Researcher: A phenylalanine juts from a helix of our target, a PepSY domain-containing protein from Alteromonadaceae, amid glutamines and lysines. The binder is a 79-residue minibinder.

Target sequence: MKIILRTLLLIAYIGQGAAIAHQDHNEITSETALGIANKFVQQLTFKDFGYEVGQLNESWKSLTEANFSVIEVLEKSFIVSAANSSTNTVIYFEIAKNGSVLSVNASK

Starting design: SPVEERAEDLLDQAFNILDDARNRGELSERDRREARRLMEEAARVTKRVRNPEKRRRYRNFIAYMYGIAASLIAAAAAQ

This is the structural model for those sequences.
Amino acid sequence: MKIILRTLLLIAYIGQGAAIAHQDHNEITSETALGIANKFVQQLTFKDFGYEVGQLNESWKSLTEANFSVIEVLEKSFIVSAANSSTNTVIYFEIAKNGSVLSVNASK
Amino acid sequence: SPVEERAEDLLDQAFNILDDARNRGELSERDRREARRLMEEAARVTKRVRNPEKRRRYRNFIAYMYGIAASLIAAAAAQ
């Protein structure tokens, strides 16, 4: 169980403070979720990951931090909106608390 | 297509370097060389992409990434 010992000792000592709360100390912040969505929107302009939205048009590269919002924090995930003012469209990311992008949809 | 997958993988790797550098606000010499290497290889592989829409998107994204690098270099010079 090297991964459990390694992860809990480092994370708990540096930033989390709880050695036995291992399921919570790997959670990303809302700020990190926004960054993940911002990066992923740009990747979606050249790559189809198989999500509902498919591949985005190139205008989506122009989004700034102001275009992203955490609109909901769920028990196991964040819902992040990305608004493209060029096309008046909004897409929604569901991002797990471990940082995985679970879905990218045209509606919440 | 294996060629498209290779191009996309190279774009992902270069973009990971440049996005991380943009978030830090600086582009190290090592990261600059590696991102450039990846973008040059992506350009070579992209010439072999048969789908014209995908080839155009890959080329446009490579150009976009050169813009990120240039902006980081310019910002460092203006400090």
């Amino acid at each position: 169980m090297k991964i459990i010992l390694r992860t809990l000792l480092l994370i708990a000592y540096i930033g989390q403070g709880a050695a036995i709360a291992h399921q919570d100390h790997n959670e990303i912040t809302s700020e990190t979720a926004l960054g993940i969505a911002n990066k992923f929107v740009q990747q979606l302009t050249f790559k189809d990951f198989g999500y509902e939205v498919g591949q985005l048009n190139e205008s989506w590269k122009s989004l700034t931090e102001a275009n992203f919002s955490v609109i909901e924090v769920l028990e196991k995930s964040f819902i992040v909106s990305a608004a493209n003012s060029s096309t008046n469209t909004v897409i929604y990311f569901e991002i797990a608390k471990n940082g995985s992008v679970l879905s990218v949809n045209a509606s919440k | 297509s294996p060629v498209e997958e290779r191009a996309e993988d190279l774009l992902d790797q270069a973009f990971n370097i440049l996005d991380d550098a943009r978030n830090r606000g600086e582009l190290s010499e090592r990261d600059r060389r590696e991102a450039r290497r990846l973008m040059e290889e992506a350009a070579r592989v992209t010439k072999r992409v048969r789908n014209p829409e995908k080839r155009r998107r890959y080329r446009n994204f490579i150009a976009y990434m050169y813009g990120i690098a240039a902006s980081l270099i310019a910002a460092a010079a203006a400090q």

How do they meet?

Modeller: That residue is target F46, surrounded by E8, L11 and D12 from binder helix 1 and F61 from helix 3. Nearby, binder F15 lies across target K39, Q42 and Q43. All structures and binding effects here are computed rather than measured, and may be mistaken.

Researcher: What does the first step give, with E8->R, F15->Q and R22->F in helix 1?

Modeller: Predicted affinity is far lower. Binder E8 originally rests against target F46 and K47, F15 covers the target helix, and R22 hydrogen-bonds to target Q42. The variant cannot be placed reliably, so its contacts are unknown and no single edit takes the blame.

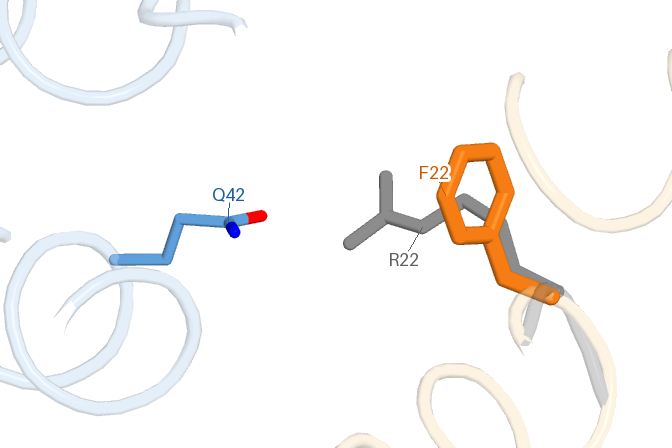
R22->F near target Q42, overlaid on the earlier pose, with the old side chain gray, the new one orange and target residues blue. In every panel, a dashed line is a polar contact in that particular model; the text follows the consensus of the predictions, so the two can differ.

Researcher: And R57->Y with F61->L, in helix 3?

Modeller: The pair comes out far behind the start in the prediction. Binder R57 hydrogen-bonds to the backbone of target T45 and L56, while F61 sits among target Q42, F46 and K61. No dependable arrangement emerges, perhaps because tyrosine cannot reproduce those bonds or leucine fills less space.

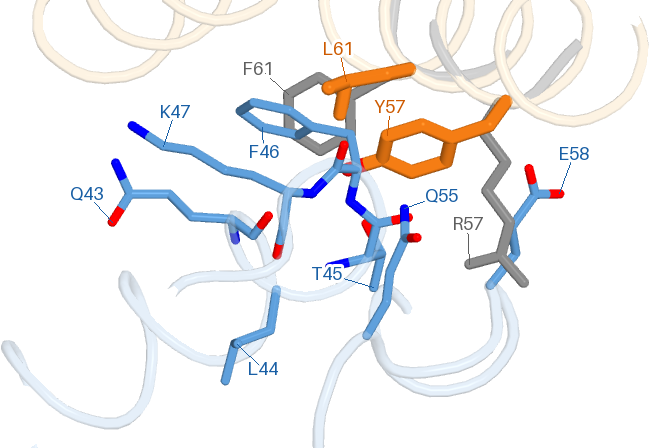
R57->Y and F61->L on the earlier pose, near target T45, F46 and Q55.

Researcher: What about N16->T, D19->F and the binder's K47->R?

Modeller: Computed binding goes up, and all three carry forward as the best design so far. Binder T16 keeps the hydrogen bond to target K39 and adds packing there. F19 reaches target N38 as well as K39, plausibly covering the lysine's hydrocarbon stem. Binder position 47, in helix 2, has no steady contact either way. Binder R56 gains a salt bridge to target E58, while R22 loses its bond to target Q42. The credit cannot be divided.

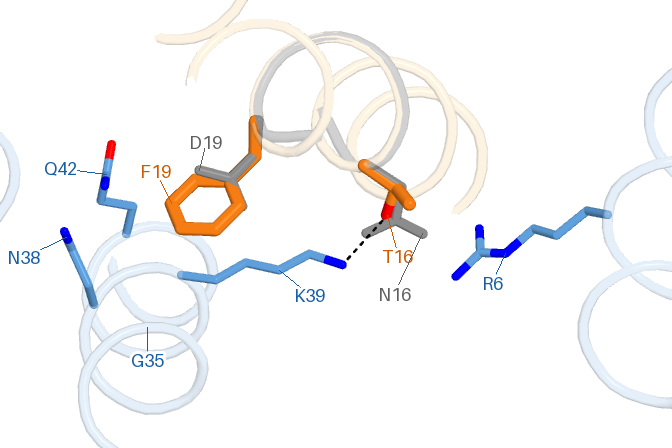
D19->F and N16->T near target N38 and K39, with the old binder overlaid on the new pose.

Researcher: How do F15->H and Y64->F fare?

Modeller: Predicted affinity is higher, making this the best design so far. Binder H15 preserves the ring's packing and adds hydrogen bonds to target Q42 and Q43, whose amides should suit a polar ring. In helix 3, F64 loses the hydroxyl's bond to target Q42 but stays against Q42 and K61. The pair gains even though binder D12 and R56 lose their salt bridges.

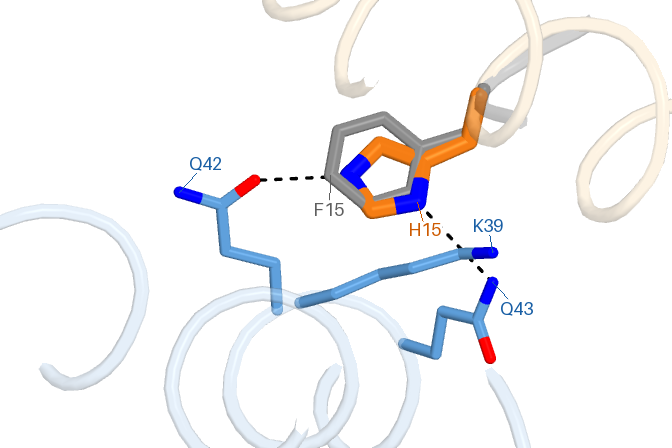
F15->H beside target K39, Q42 and Q43.

Researcher: What happens with L11->I, F19->N and R57->E?

Modeller: The variant underperforms badly in silico, and its position is uncertain. Beforehand, binder L11 touches target F46, F19 spans target N38, K39 and Q42, and R57 leans on target Q55. Altered branching, a lost ring or a reversed charge could each contribute.

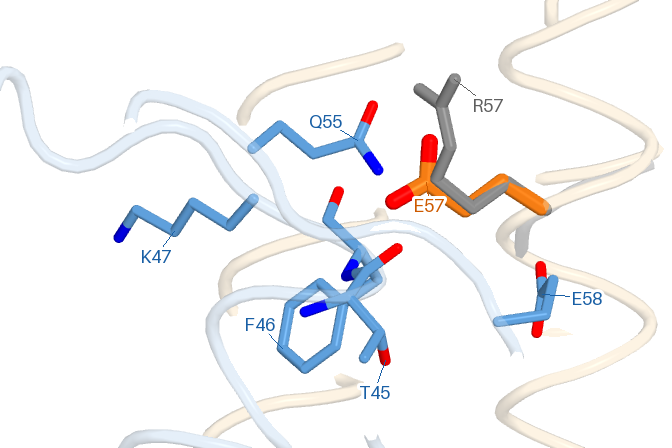
R57->E on the earlier pose, near target T45, Q55 and E58.

Researcher: And D12->P, F61->M and F64->I?

Modeller: Computed binding goes down sharply, with no trustworthy placement. The edits remove binder D12's hydrogen bond to target Q43 and both rings lying against target Q42 and K61. Proline, lacking a backbone amide hydrogen, may also disrupt helix 1.

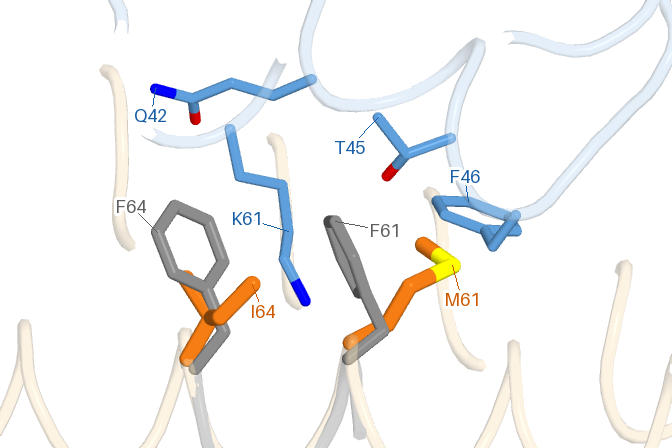
F61->M and F64->I on the earlier pose, near target Q42, F46 and K61.

Researcher: What comes of D12->F, F19->Y and F64->W?

Modeller: Predicted affinity is about the same, so none is kept. Binder F12 trades the hydrogen bond to target Q43 for packing against Q43 and F49. Y19 adds a bond to the backbone of target G35, and W64 keeps the same partners as F64. Larger rings seem to fit, but the added contacts bring no net gain.

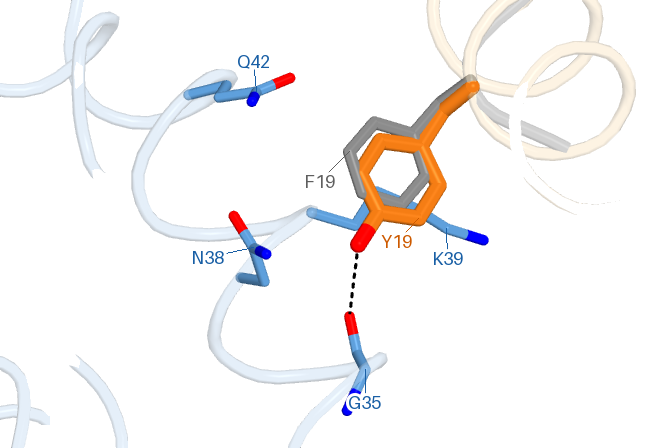
F19->Y near target G35, N38, K39 and Q42, with the old binder overlaid on the new pose.

Researcher: How about T16->Q, F19->Q and Y58->E?

Modeller: That step is far inferior by the score. Binder T16 and F19 both cover target K39 beforehand, and Y58, in helix 3, grazes target F46. The new interface is unresolved, but flexible glutamines may cover the lysine less well, and glutamate would put charge near a nonpolar ring.

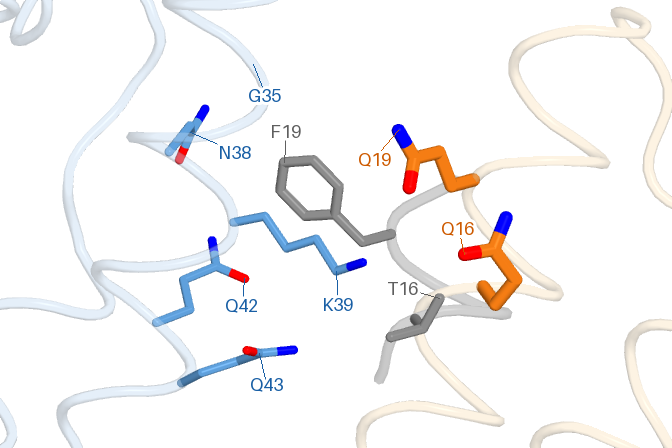
F19->Q and T16->Q on the earlier pose, near target N38, K39 and Q43.

Researcher: And E8->N, D12->W and F61->I?

Modeller: They come out far behind in the prediction, without a settled binding mode. Binder E8 and F61 normally flank target F46, while D12 bonds to target Q43. Isoleucine may be a poor substitute for the flat ring, though the other edits confound that reading.

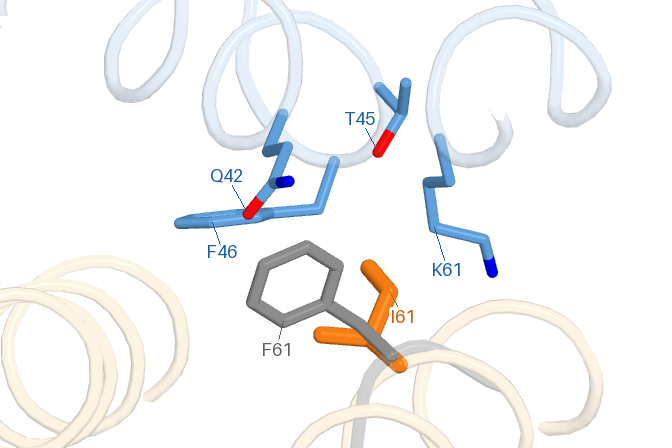
F61->I on the earlier pose, near target Q42, T45, F46 and K61.

Researcher: What do L11->A, N60->F and F64->R do?

Modeller: Predicted affinity is much lower, and the new contacts cannot be read. Alanine shortens binder L11, which touches target F46. Arginine replaces binder F64 beside target K61, where positive charges could repel. Binder N60 only brushes target E58 and K61, so the effect of a ring there is unclear.

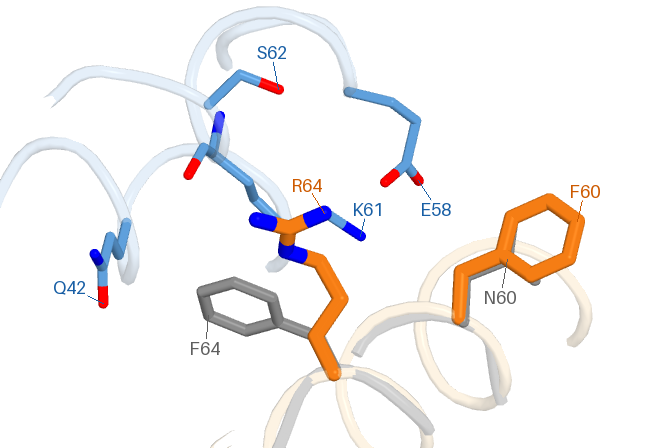
F64->R and N60->F on the earlier pose, near target Q42, E58 and K61.

Researcher: What about E8->Y, L11->I and D12->E?

Modeller: Computed binding goes down steeply. Binder Y8 retains target F46 and K47 and adds I3, and binder I11 still meets target F46. E12, one carbon longer than aspartate, loses the hydrogen bond to target Q43 and hardly reaches it. These modest changes do not explain so large a drop.

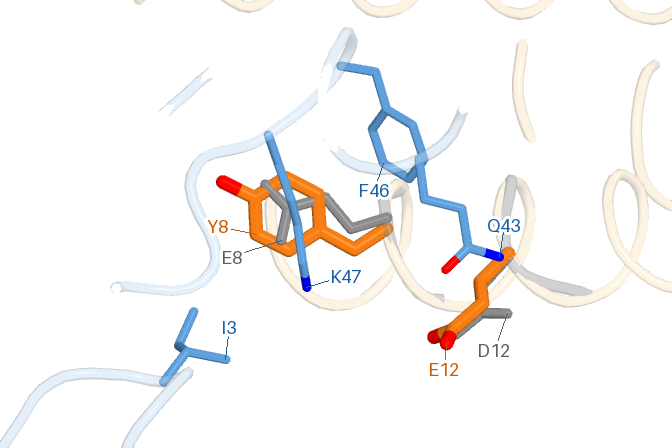
E8->Y and D12->E near target I3, Q43, F46 and K47, with the old binder overlaid on the new pose.

Researcher: And E8->R alone?

Modeller: It underperforms heavily in silico, leaving no reliable complex. Binder E8 lies against target F46 and K47, so arginine probably brings like charge toward that lysine. This edit could have been enough to sink the first step, which therefore says little about its two companions.

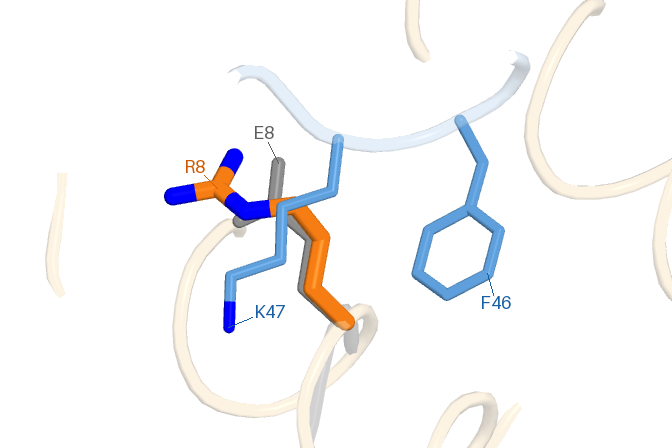
E8->R on the earlier pose, beside target F46 and K47.

Researcher: How does R22->M with F64->W compare?

Modeller: It comes out level in the prediction and is not kept. Binder R22 only skims target N38 and Q42, and methionine makes no lasting contact. W64 lies against target Q42 and K61 just as F64 does, so the larger ring seems tolerated without evident benefit.

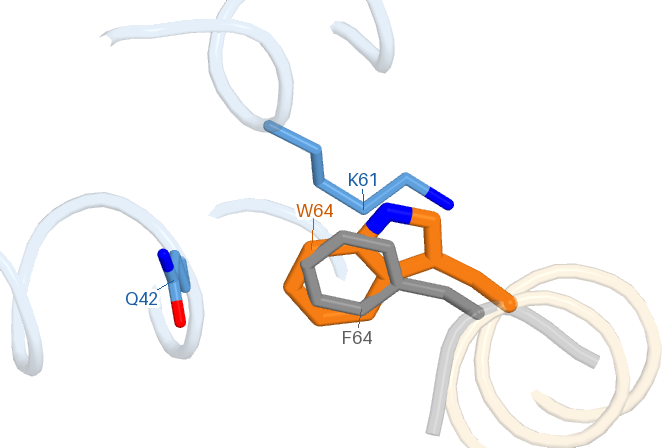
F64->W beside target Q42 and K61.

Researcher: What does D12->V do by itself?

Modeller: It outperforms in silico and becomes the best design so far. Binder V12 gives up the hydrogen bond to target Q43 and nestles against Q43 and F46. A compact nonpolar group plausibly suits the edge of that ring better than a carboxylate. Binder T16 also gains a hydrogen bond to target Q43, and binder D20 a salt bridge to target K39. Both also appear in the level step containing D12->F, so they may not explain the gain.

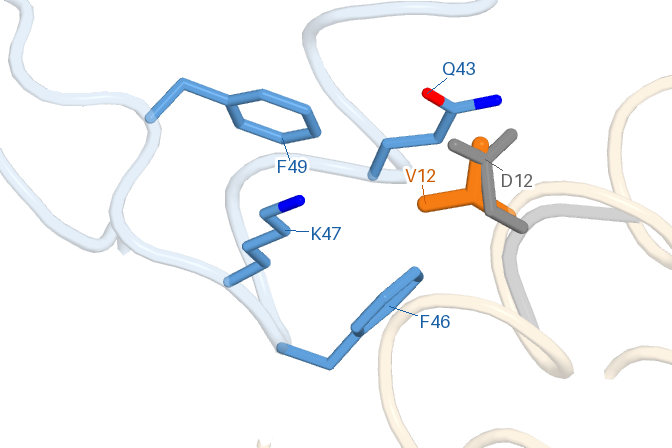
D12->V among target Q43, F46, K47 and F49.

Researcher: And N60->D?

Modeller: Computed binding is essentially unchanged, and N60 stays. Its hydrogen bond to target E58 gives way to two neighbouring negative charges, and binder Y58 loses contact with target F46. Those changes look unfavorable, so the contacts do not account for the tie.

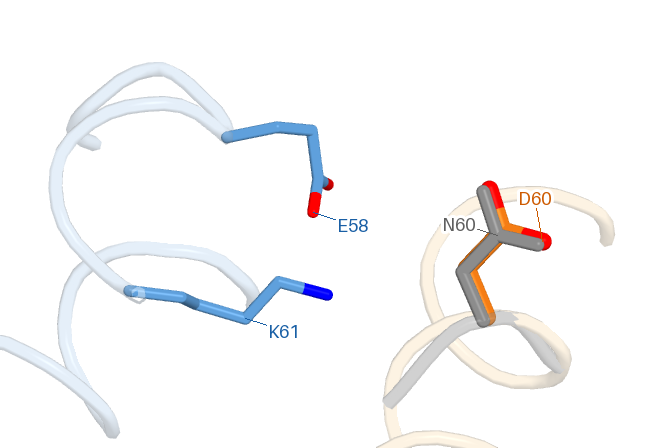
N60->D beside target E58 and K61.

Researcher: What follows from D20->S, Y58->N and F61->I?

Modeller: Predicted affinity is far lower, with no credible placement. Serine cannot form binder D20's salt bridge to target K39, and the other edits remove two rings that touch target F46. Uncovering that phenylalanine is a plausible cause, though not an isolated one.

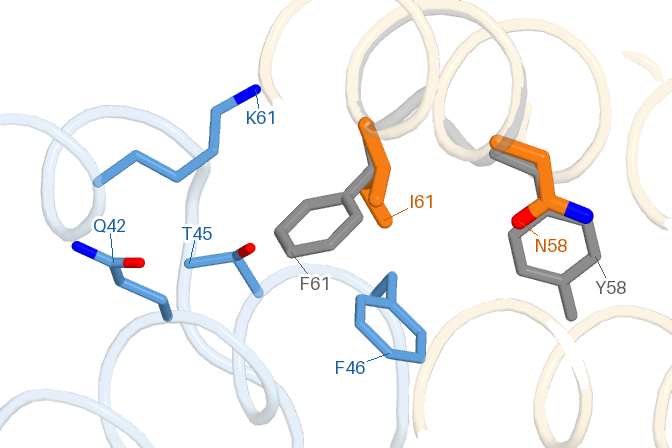
F61->I and Y58->N on the earlier pose, near target Q42, F46 and K61.

Researcher: And F61->K with F64->Y?

Modeller: The pair is far inferior by the score. The binder's new lysine still touches target F46, hydrogen-bonds to target T45 and forms a salt bridge with target E58, but loses the ring's packing against target Q42 and K61. Binder Y64 scarcely reaches target Q42, H15 loses its bond to that glutamine, F19 loses contact with it, and E8 leaves target F46. New polar bonds apparently cannot repay a looser interface.

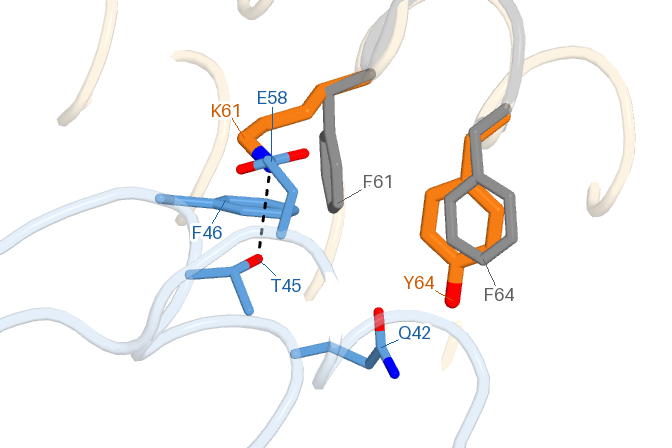
F61->K and F64->Y near target Q42, T45, F46 and E58, with the old binder overlaid on the new pose.

Researcher: Which design is best overall?

Modeller: The one carrying N16->T, D19->F, K47->R, F15->H, Y64->F and D12->V. Its predicted affinity is far higher than the starting design's, and its interface is modelled with confidence.

Final sequence: SPVEERAEDLLVQAHTILFDARNRGELSERDRREARRLMEEAARVTRRVRNPEKRRRYRNFIAFMYGIAASLIAAAAAQ

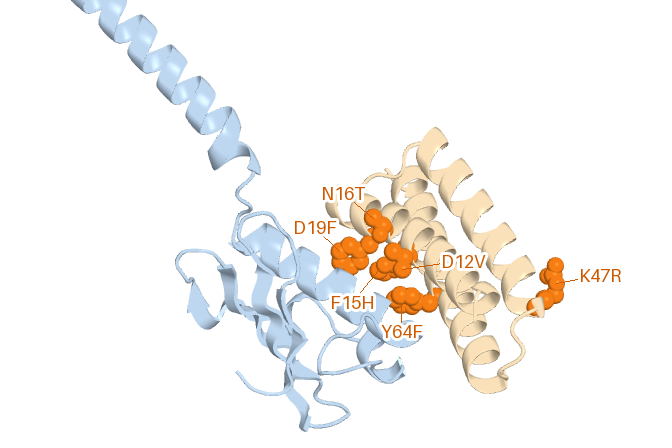
The whole final complex, with the target pale blue, the binder pale orange and side chains that differ from the start as orange spheres.

Researcher: So what does this target want from a binder?

Modeller: The predictions favor enclosing target F46 with binder L11, V12, Y58 and F61, bordered by E8 and R57. The cleanest evidence comes from single edits: valine beats aspartate at binder position 12, and arginine should be avoided at 8, beside target K47. Every variant replacing binder F61 falls far behind, although each carries other edits too.

Along target N38, K39, Q42 and Q43, they favor a hydrogen-bonding histidine at binder position 15, threonine at 16 and an aromatic ring at 19, with phenylalanine or tryptophan at 64 against target Q42 and K61. These preferences come from combined edits, as do the warnings against amides at 19, proline at 12 and nonaromatic residues at 64. Binder positions 22 and 60 look more forgiving. Overall, the predictions favor close packing around target F46 and Q42, with polar bonds added where they leave that packing intact.